Side-chain replacements in an antibody Fv against a DUF6922 protein

The site on this DUF6922 domain-containing protein from Chitinophagaceae poses a problem of mixed chemistry. Its helices and loops carry arginine and lysine close to glutamate and aspartate, with aromatic rings in between. A binder has to cover the rings while leaving nearby charges with either a partner or access to water. All structures and binding outcomes here come from computation, and none is measured.

Target sequence, possibly one domain of the protein: MQGPNLHKRLFWEYDFDRIDWQKESVGIIGRVIERGTEQEWKELIRYYSEQKVISTLKNDIKFLPDYSINDVCHYFKLKPEELLCYIRKQSRPGHWDL

Starting Fv: VH: QVQLQESGPGLVKPSETLSLTCTVSGGSISSPSYYWGWIRQPPGKGLEWIGSIYYDGRANYNPSLKSRVTISVDTSKNQFSLKMNSMTAADTAVYYCARHVYMRESLPRPRYYFFFDYWGQGTLVTVSS VL: QSALTQPPSVSGAPGQRVAISCTGSSATINEGLAVHWYQQLPRTAPKLLIYGGDKRPSGVPDRFSGSQSGTSASLVITGLQPEDEADYFCQSFDEDSLSLVFGTGTKVTVL

Predicted starting complex, target first:
């Protein structure tokens, strides 16, 4: 099955030709949201649908950097409290993944 | 603060395998924000990236070394390791482990940063018969 | 073979300005990729000096500055001091080989 048109640099530590774009969708969505350009976000949405991308952000992605959370909330018109990764950060007593 | 320390033999015979370990303290190797890298420097020469590993075990390697290098991570020991096969005199170098940072600037014009913020002290590995 | 070229050496008297170039290609230095710099004092590990093209980590004096434009980057040391005598390396990501690459290195000598 053909995958989305995404640059290999996003997955530079993966074996790119062996990515299962359906089975690994949570990881792929997280990687593109964290590291992709706005055009790559649009390709992600074209491939998985906006509903799947938002659902994955809300329910499955366990961490994003603060700048990615801000970008997600602006782009998709979401509140941070709707995102699993934000809720998880709020429950950490002063400890960060550096 | 985060500290990295290389350990392993300082002398390796030709054709044998180098095995080095880097122990990380003052921080977690399991962070999704970091890769963990090996870099070497032959005496009096420049720096050469060997490879980097993510905490999930995925790794990427310098193409010139890829056929004989394996990097692995042991999250339970907060360590990552280098194995390099078929050592020759040309592989004599100081071997460093380092924390490898990935980050980007915010949209709309992200710029990507791939750099090494903390380094071990280095360990000299001599390949000699 | 490095994809990033630096002059082998530069020198200056105390108080003077020296500049170190780092020349790459569109795959290694471009608007989407930041260049980083390391200082290596004699017999020590490299230390991060400049990241993100122009940013100084805590503890790095403001006499060190970086810039990048096109396919080149530059490290400038103003007010050169004896303790600045070291090797300096630029570093980037190569988008074609998906590899981290270091520059050839520059020895700074304080006269």
């Amino acid at each position: 099955m053909q995958g989305p048109n995404l640059h290999k640099r996003l997955f530079w530590e993966y074996d790119f030709d062996r990515i299962d774009w359906q089975k690994e969708s949570v990881g792929i969505i997280g990687r593109v949201i964290e590291r992709g350009t706005e055009q790559e976000w649009k390709e992600l949405i074209r491939y998985y649908s906006e509903q799947k991308v938002i659902s994955t952000l809300k329910n499955d992605i366990k961490f994003l950097p603060d700048y990615s959370i801000n970008d997600v909330c602006h782009y998709f018109k979401l509140k941070p409290e709707e995102l699993l990764c934000y809720i998880r950060k709020q429950s950490r007593p002063g400890h960060w993944d550096l | 603060q985060v500290q990295l320390q290389e350990s392993g033999p300082g002398l390796v015979k030709p054709s044998e395998t180098l095995s080095l370990t880097c122990t990380v303290s003052g921080g977690s190797i399991s962070s999704p924000s970091y890769y963990w890298g090996w870099i070497r420097q032959p005496p009096g020469k420049g720096l050469e990236w060997i490879g980097s590993i993510y905490y999930d075990g995925r790794a990427n390697y310098n193409p010139s070394l890829k056929s004989r290098v394996t990097i692995s991570v042991d999250t339970s020991k907060n360590q990552f390791s280098l194995k390099m096969n078929s050592m020759t005199a040309a592989d004599t170098a100081v071997y460093y482990c380092a924390r490898h940072v990935y980050m980007r600037e915010s949209l709309p014009r992200p710029r990507y940063y791939f750099f090494f913020d903390y380094w071990g002290q280095g360990t000299l590995v001599t390949v000699s018969s | 073979q490095s994809a990033l070229t630096q002059p082998p050496s530069v020198s200056g008297a105390p108080g003077q300005r020296v500049a170190i170039s780092c020349t790459g290609s569109s795959a290694t230095i471009n608007e989407g990729l930041a260049v980083h710099w390391y200082q290596q004092l004699p017999r020590t590990a490299p230390k991060l000096l400049i990241y993100g093209g122009d940013k100084r980590p805590s503890g790095v004096p403001d006499r060190f500055s970086g810039s990048q434009s096109g396919t080149s980057a530059s490290l400038v040391i103003t007010g050169l001091q004896p303790e600045d005598e070291a090797d300096y390396f630029c570093q980037s990501f190569d988008e074609d080989s998906l590899s981290l690459v270091f520059g050839t290195g520059t020895k700074v000598t304080v006269l």

Numbering runs sequentially along each chain and follows no antibody scheme. Binder residues carry the prefix VH or VL, and residues without a prefix belong to the target. Each mutant is made from the working design, the best so far, and compared with it.

1. The replacement VH p.Arg58Asp, in CDR-H2, gives a much lower predicted affinity. In the working design, VH Arg58 lies against Glu13 and Tyr14 and forms a salt bridge with Glu24. The mutant cannot be placed reliably on the target, so its contacts are unknown. Aspartate is shorter and reverses the charge, which probably removes the salt bridge and leaves a carboxylate facing an acidic patch. The arginine stays.

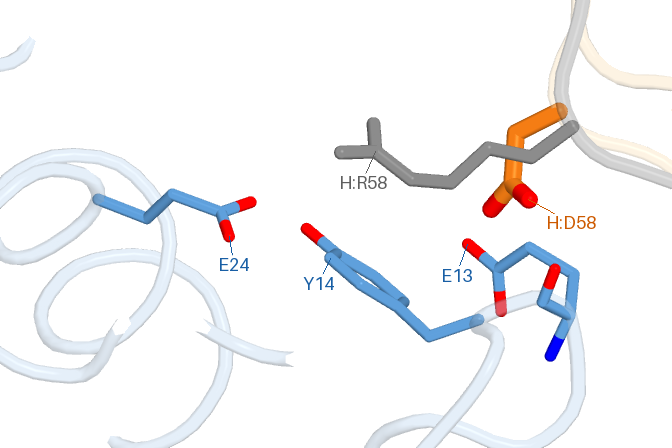
VH p.Arg58Asp laid onto the working design's pose near Glu13, Tyr14 and Glu24, with the old side chain gray, the new one orange and target residues blue. Here and below, any dashes link polar atoms that lie close in one sampled model; the discussion ignores those that don't recur across predictions.

2. VL p.Leu98Tyr, in CDR-L3, is expected to hurt binding badly. VL Leu98 rests against Lys8, Arg9 and Trp12, where its branched hydrocarbon suits both the indole ring and the nonpolar stems of the basic residues. No dependable binding mode emerges with tyrosine. A longer, rigid ring may simply not fit this space, and leucine is retained.

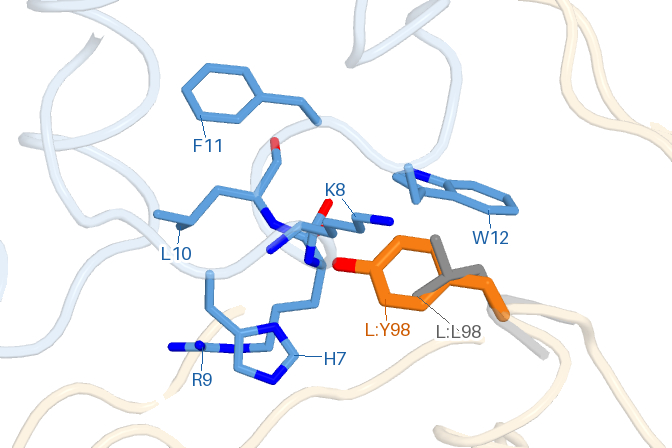
VL p.Leu98Tyr overlaid on the working design's pose, with the target stretch from His7 to Trp12.

3. With VH p.Arg104Tyr and VH p.Tyr112Gln together in CDR-H3, predicted affinity is far lower. VH Arg104 hydrogen-bonds to the backbone of Ile33 and Glu34, forms a salt bridge with Asp71 and lies along Glu34, Arg35 and Tyr67. Its own backbone also bonds to Tyr67. VH Tyr112 touches Arg9 and Arg35, hydrogen-bonding to the former and to the backbone of the latter.

The mutant's pose is uncertain. Tyrosine lacks arginine's charge and its spread of hydrogen-bond donors, while glutamine gives up an aromatic face. Either loss could matter, and neither replacement is kept.

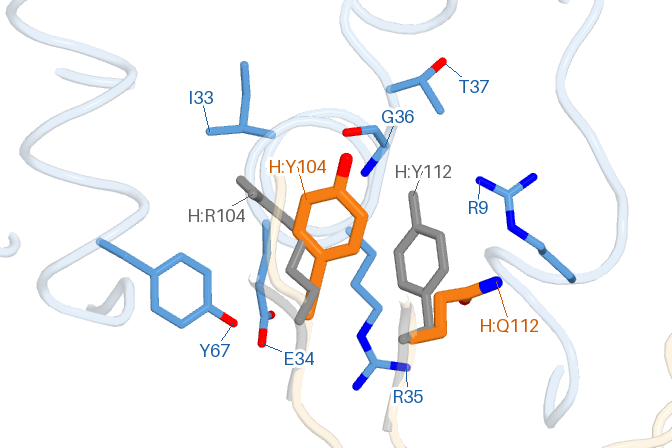
VH p.Arg104Tyr and VH p.Tyr112Gln laid onto the working design's pose near Arg9, Ile33 to Thr37, and Tyr67.

4. Pairing VH p.Tyr54Phe with VH p.Arg104Tyr also gives a far lower predicted affinity. VH Tyr54, in CDR-H2, only grazes Glu13 and Arg31, so removing its hydroxyl looks like the milder change. The model settles on no trustworthy complex. Loss of the VH Arg104 network, shared with mutant 3, is the likelier cause, although it is not tested alone. The working design is unchanged.

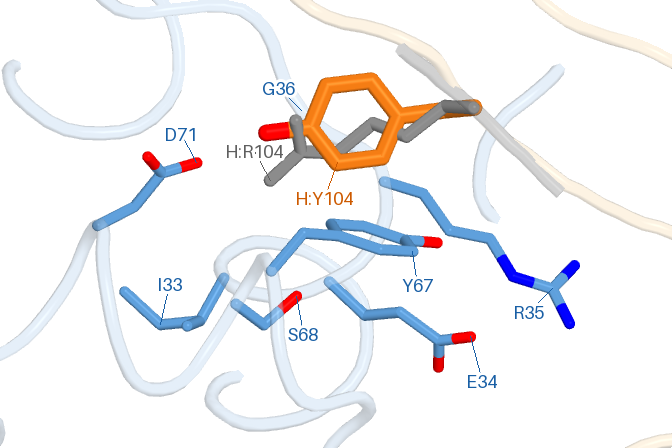
VH p.Arg104Tyr overlaid on the working design's pose among Ile33 to Gly36, Tyr67, Ser68 and Asp71.

5. The combination of VH p.Pro32Phe and VH p.Arg104Trp is expected to hurt severely. VH Pro32, in CDR-H1, sits against Phe63, and phenylalanine there would add bulk and release proline's restraint on the loop. At VH 104, tryptophan offers a single ring NH and no charge to the backbone carbonyls and Asp71. With the placement unreliable, these explanations are only plausible, and both replacements are dropped.

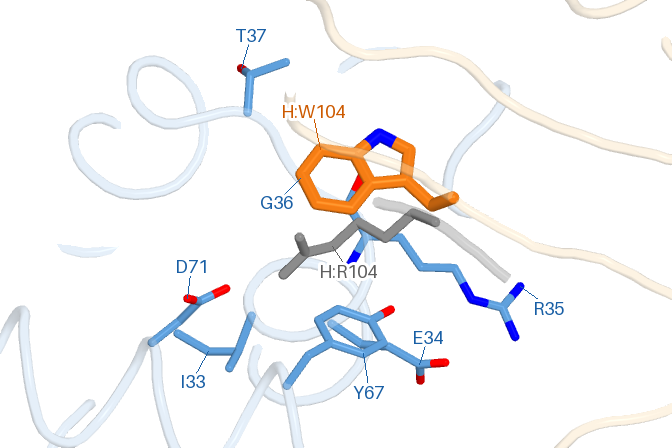
VH p.Arg104Trp with Ile33 to Thr37, Tyr67 and Asp71.

6. Predicted affinity is lower when VH p.Tyr35Leu is combined with VH p.Tyr112His. VH Tyr35, in CDR-H1, both touches and hydrogen-bonds to Trp12, Glu13 and Arg35, and leucine has no side-chain group for such bonds. Histidine at VH 112 keeps a polar ring but has less reach toward Arg9 and the Arg35 backbone. The mutant has no well-defined pose and the effects cannot be separated, so both tyrosines remain.

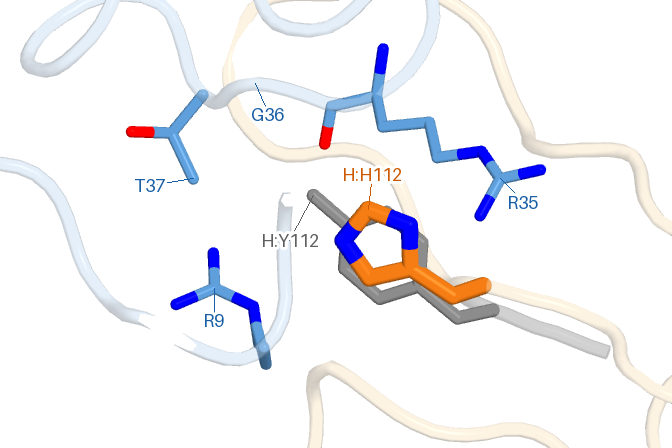
VH p.Tyr112His beside Arg9, Arg35, Gly36 and Thr37.

7. VH p.Leu107Gly together with VL p.Leu98Ala is expected to hurt. VH Leu107, in CDR-H3, covers Thr37, Trp41 and Asp71, while VL Leu98 covers Lys8, Arg9 and Trp12. The new contacts cannot be read with confidence. Both replacements strip hydrocarbon from beside a target tryptophan, and glycine may loosen the loop as well. Lost packing is a reasonable explanation, and the leucines stay.

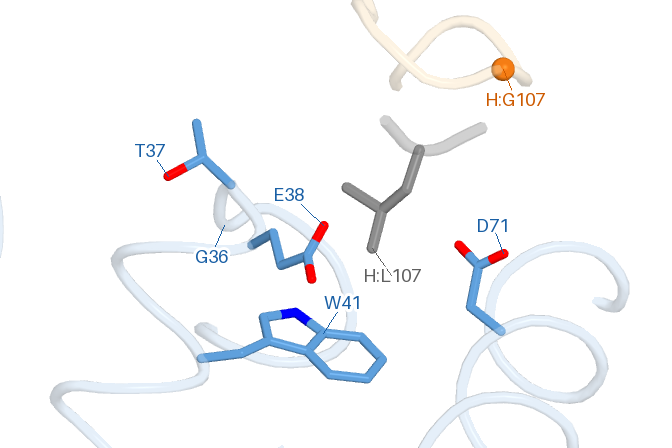
VH p.Leu107Gly laid onto the working design's pose near Gly36, Thr37, Glu38, Trp41 and Asp71.

8. For VH p.Pro108Leu, in CDR-H3, predicted affinity is higher. The proline has no consistent contact with the target, and the leucine only brushes Glu38. More happens nearby, where VH Arg104 gains a hydrogen bond to the Gly36 backbone and VH Leu107 comes to rest against Glu38. Removing proline's constraint may let the loop seat its other side chains better. This mutant becomes the working design.

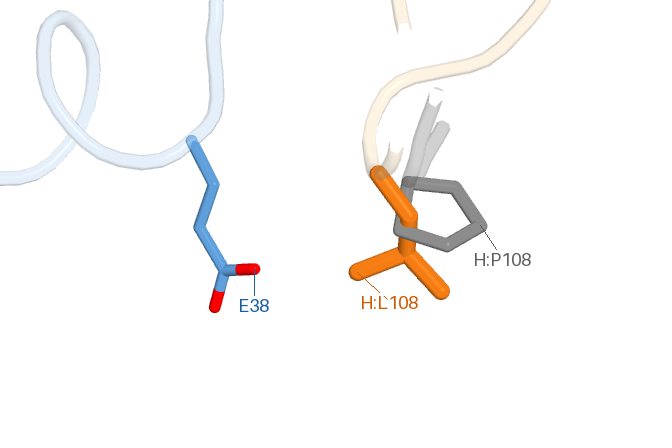
VH p.Pro108Leu next to Glu38.

9. A mutant carrying VH p.Arg109Asn and VH p.Phe114Arg, both in CDR-H3, has a much lower predicted affinity. VH Arg109 makes no regular target contact, whereas VH Phe114 lies against Trp12. No credible pose is found. Trading the ring for a positive charge near Arg9 could be costly in this setting, or VH Arg109 could be supporting the loop's shape. The pair does not distinguish these possibilities and is set aside.

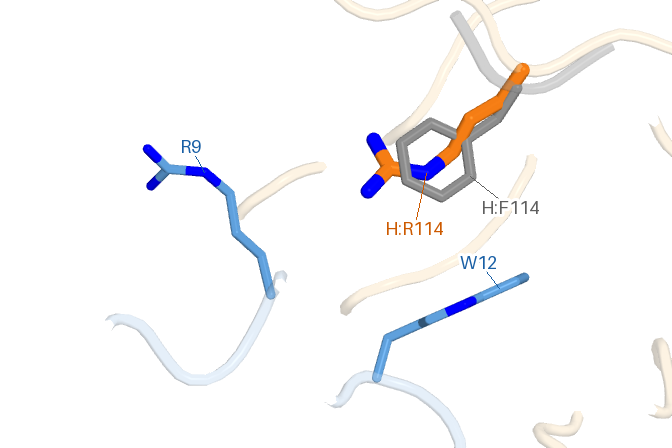
VH p.Phe114Arg with Arg9 and Trp12.

10. Combining VH p.Ser33Asn with VH p.Leu107Tyr lowers predicted affinity. In CDR-H1, VH Ser33 hydrogen-bonds to Asp97, and the asparagine exchanges that bond for contact with Phe63. VH Leu107 touches Thr37, Glu38 and Trp41. Tyrosine there leaves Thr37, extends to Asp71 and Tyr75, and makes a main-chain hydrogen bond with the Glu38 backbone.

Elsewhere, VH Tyr102 gains contact with Glu34, and VH Arg104 gains hydrogen bonds to the Ile33 backbone and, through its own backbone, to Tyr67. These added contacts do not explain the decline, though the lost Asp97 bond may contribute. Neither replacement is carried forward.

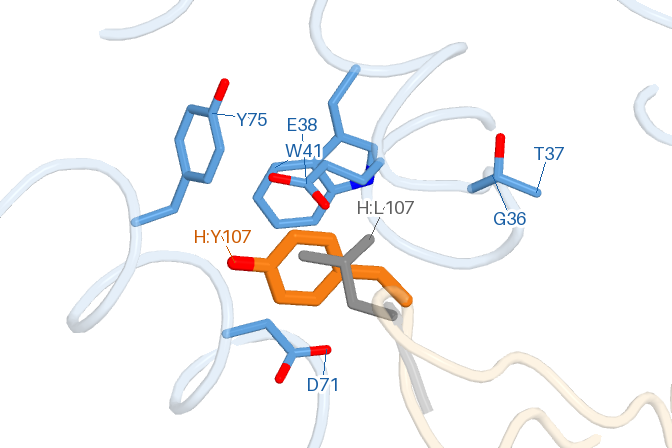
VH p.Leu107Tyr among Gly36, Thr37, Glu38, Trp41, Asp71 and Tyr75.

11. The pair VH p.Tyr112Glu and VL p.Leu33Asn is expected to help. The glutamate gives up the tyrosine's hydrogen bonds and ring contacts with Arg9 and Arg35 for a salt bridge with Arg9. VL 33, in CDR-L1, has no lasting target contact before or after.

The rest of CDR-H3 adjusts. VH Arg104 gains a hydrogen bond to the Arg35 backbone but loses its salt bridge with Asp71, the VH Leu107 backbone bonds to Asp71, and VH Pro110 leaves Thr37. Charge pairing with Arg9 is the most direct explanation, but the VL replacement may contribute indirectly. Both enter the working design.

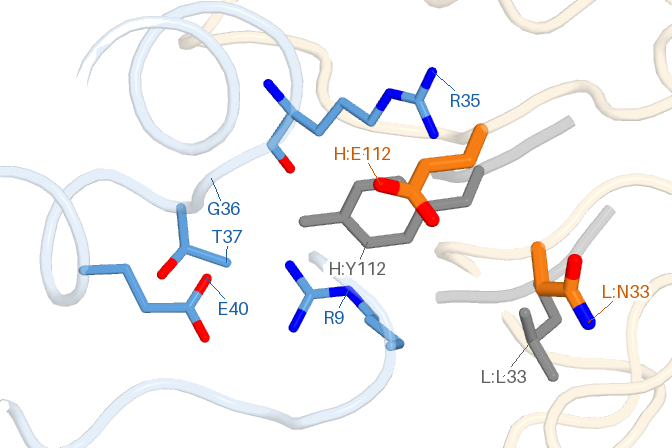
VH p.Tyr112Glu and VL p.Leu33Asn, with Arg9, Arg35, Gly36, Thr37 and Glu40.

12. On its own, VH p.Tyr35Leu makes predicted affinity far lower. The mutant cannot be positioned with any certainty, but this time the loss belongs to a single replacement. Tyrosine supplies both a flat ring and hydrogen bonding where Trp12, Glu13 and Arg35 meet, and a purely nonpolar side chain apparently cannot stand in for it. This agrees with mutant 6, and the tyrosine is kept.

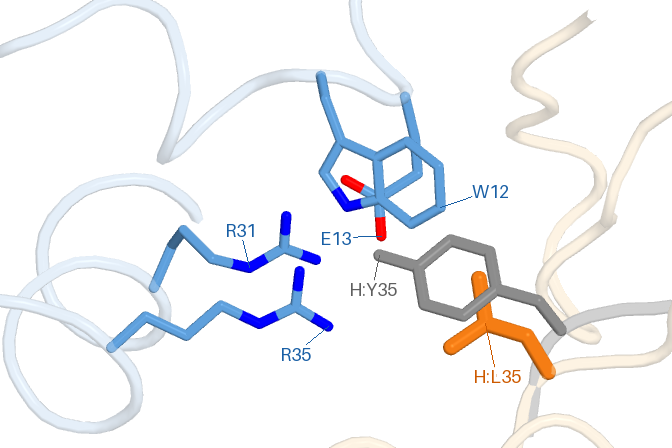
VH p.Tyr35Leu with Trp12, Glu13, Arg31 and Arg35.

13. VH p.Tyr102Trp, in CDR-H3, is expected to hurt greatly. The tyrosine leans on Arg35. Tryptophan keeps that contact, spreads to Leu10, Trp12 and Arg31, and bonds to Arg35 through its backbone. However, VH Tyr35 loses both its hydrogen bond and its packing with Arg35, and VH Arg104 loses its bond to the Arg35 backbone. The larger ring seems to gain contacts at the expense of more valuable ones made by its neighbors, so tyrosine remains.

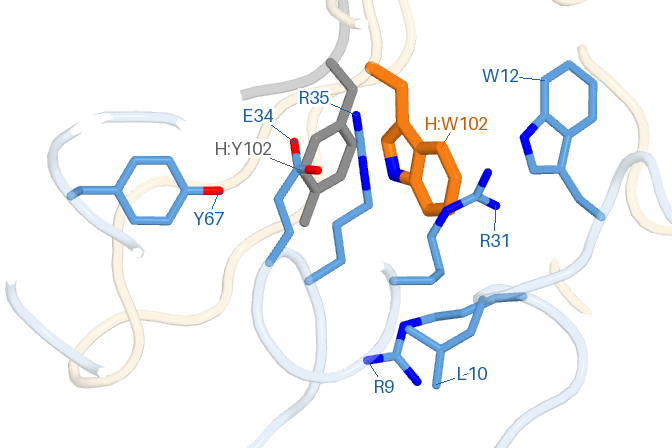
VH p.Tyr102Trp among Arg9, Leu10, Trp12, Arg31, Glu34, Arg35 and Tyr67.

14. Predicted affinity is much lower with VH p.Ser33Gly and VH p.Arg104Thr. In the current working design, VH Ser33 only skims Phe63 and Asp97, while VH Arg104 hydrogen-bonds to the backbone of Glu34, Arg35 and Gly36 and rests against Arg35 and Tyr67. The mutant's binding mode is unresolved. Threonine is probably too short to reach those carbonyls, so a small polar residue appears no better a substitute than the aromatic ones. Glycine may also affect CDR-H1, and both replacements are discarded.

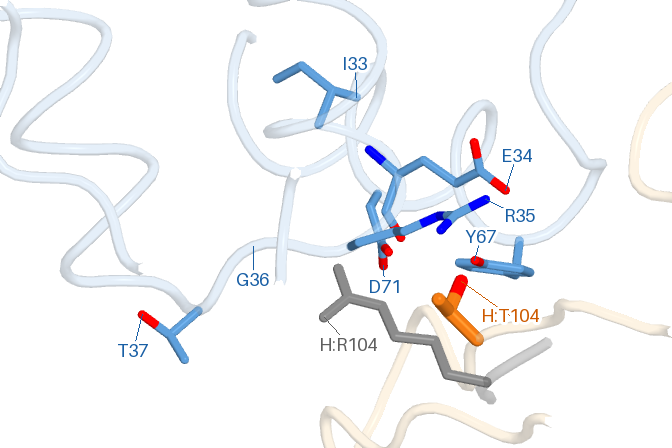
VH p.Arg104Thr overlaid on the working design's pose near Ile33 to Thr37, Tyr67 and Asp71.

15. With VH p.Phe114Arg and VL p.Glu95Ile, predicted affinity is higher. In CDR-L3, VL Glu95 makes only glancing contact with His7, whereas isoleucine settles against His7 and Arg9. VH Arg114 gives up the phenylalanine's contact with Trp12 and puts its positive charge near Arg35, which does not explain an improvement.

The isoleucine's packing may outweigh that cost. VH Glu112, absent from mutant 9, may also make the arginine easier to accommodate. Neither replacement is tested alone, and both are carried forward.

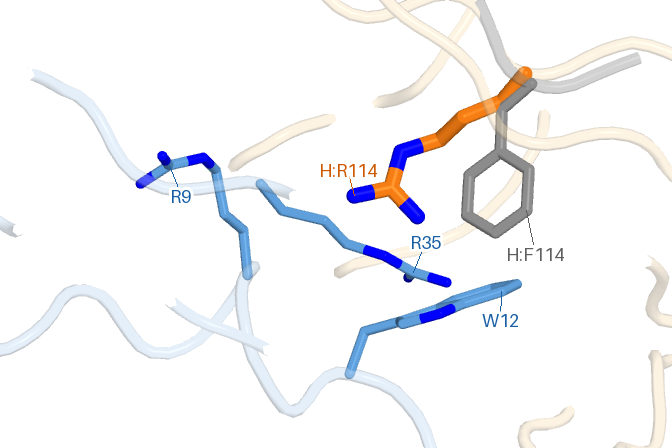
VH p.Phe114Arg with Arg9, Trp12 and Arg35.

Mutant 15 is the best design overall, with a confidently modelled interface and a predicted affinity far higher than that of the starting Fv. It carries VH p.Pro108Leu, p.Tyr112Glu and p.Phe114Arg, along with VL p.Leu33Asn and p.Glu95Ile.

Final Fv: VH: QVQLQESGPGLVKPSETLSLTCTVSGGSISSPSYYWGWIRQPPGKGLEWIGSIYYDGRANYNPSLKSRVTISVDTSKNQFSLKMNSMTAADTAVYYCARHVYMRESLLRPREYRFFDYWGQGTLVTVSS VL: QSALTQPPSVSGAPGQRVAISCTGSSATINEGNAVHWYQQLPRTAPKLLIYGGDKRPSGVPDRFSGSQSGTSASLVITGLQPEDEADYFCQSFDIDSLSLVFGTGTKVTVL

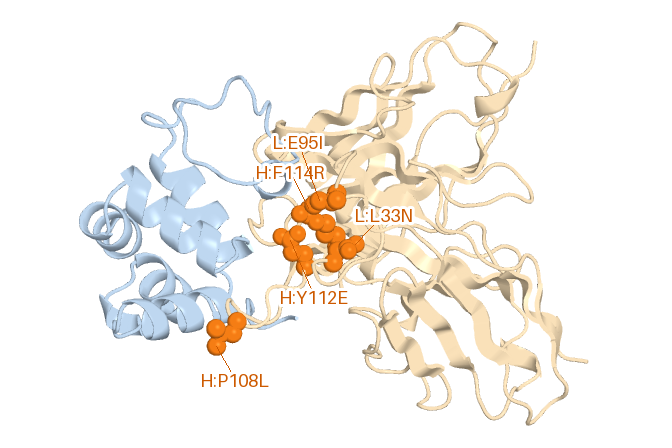
The whole final complex, with the target pale blue, the binder pale orange and side chains that differ from the start shown as orange spheres.

The predictions favor a binder that surrounds Trp12 and gives the nearby polar groups suitable partners. VH Tyr35, Trp49, Asn60 and His100 meet that ring, together with VL Phe93 and Leu98. Single replacements support a hydrogen-bonding aromatic at VH 35, a long positive side chain at VH 58 facing Glu13 and Glu24, tyrosine over tryptophan at VH 102, and a medium-sized aliphatic residue at VL 98. They also favor leucine over proline at VH 108, probably through loop shape.

Paired replacements point, less firmly, to arginine at VH 104 for the backbone from Glu34 to Gly36, leucine at VH 107 against Trp41, a carboxylate at VH 112 for Arg9, and a nonpolar side chain at VL 95 beside His7. Arginine at VH 114 is tolerated in the final setting, with no evidence that it helps by itself. The changes to avoid, by these predictions, are a negative charge facing Glu13 and Glu24, the loss of hydrogen bonding around Arg35, and larger rings that displace contacts already in place.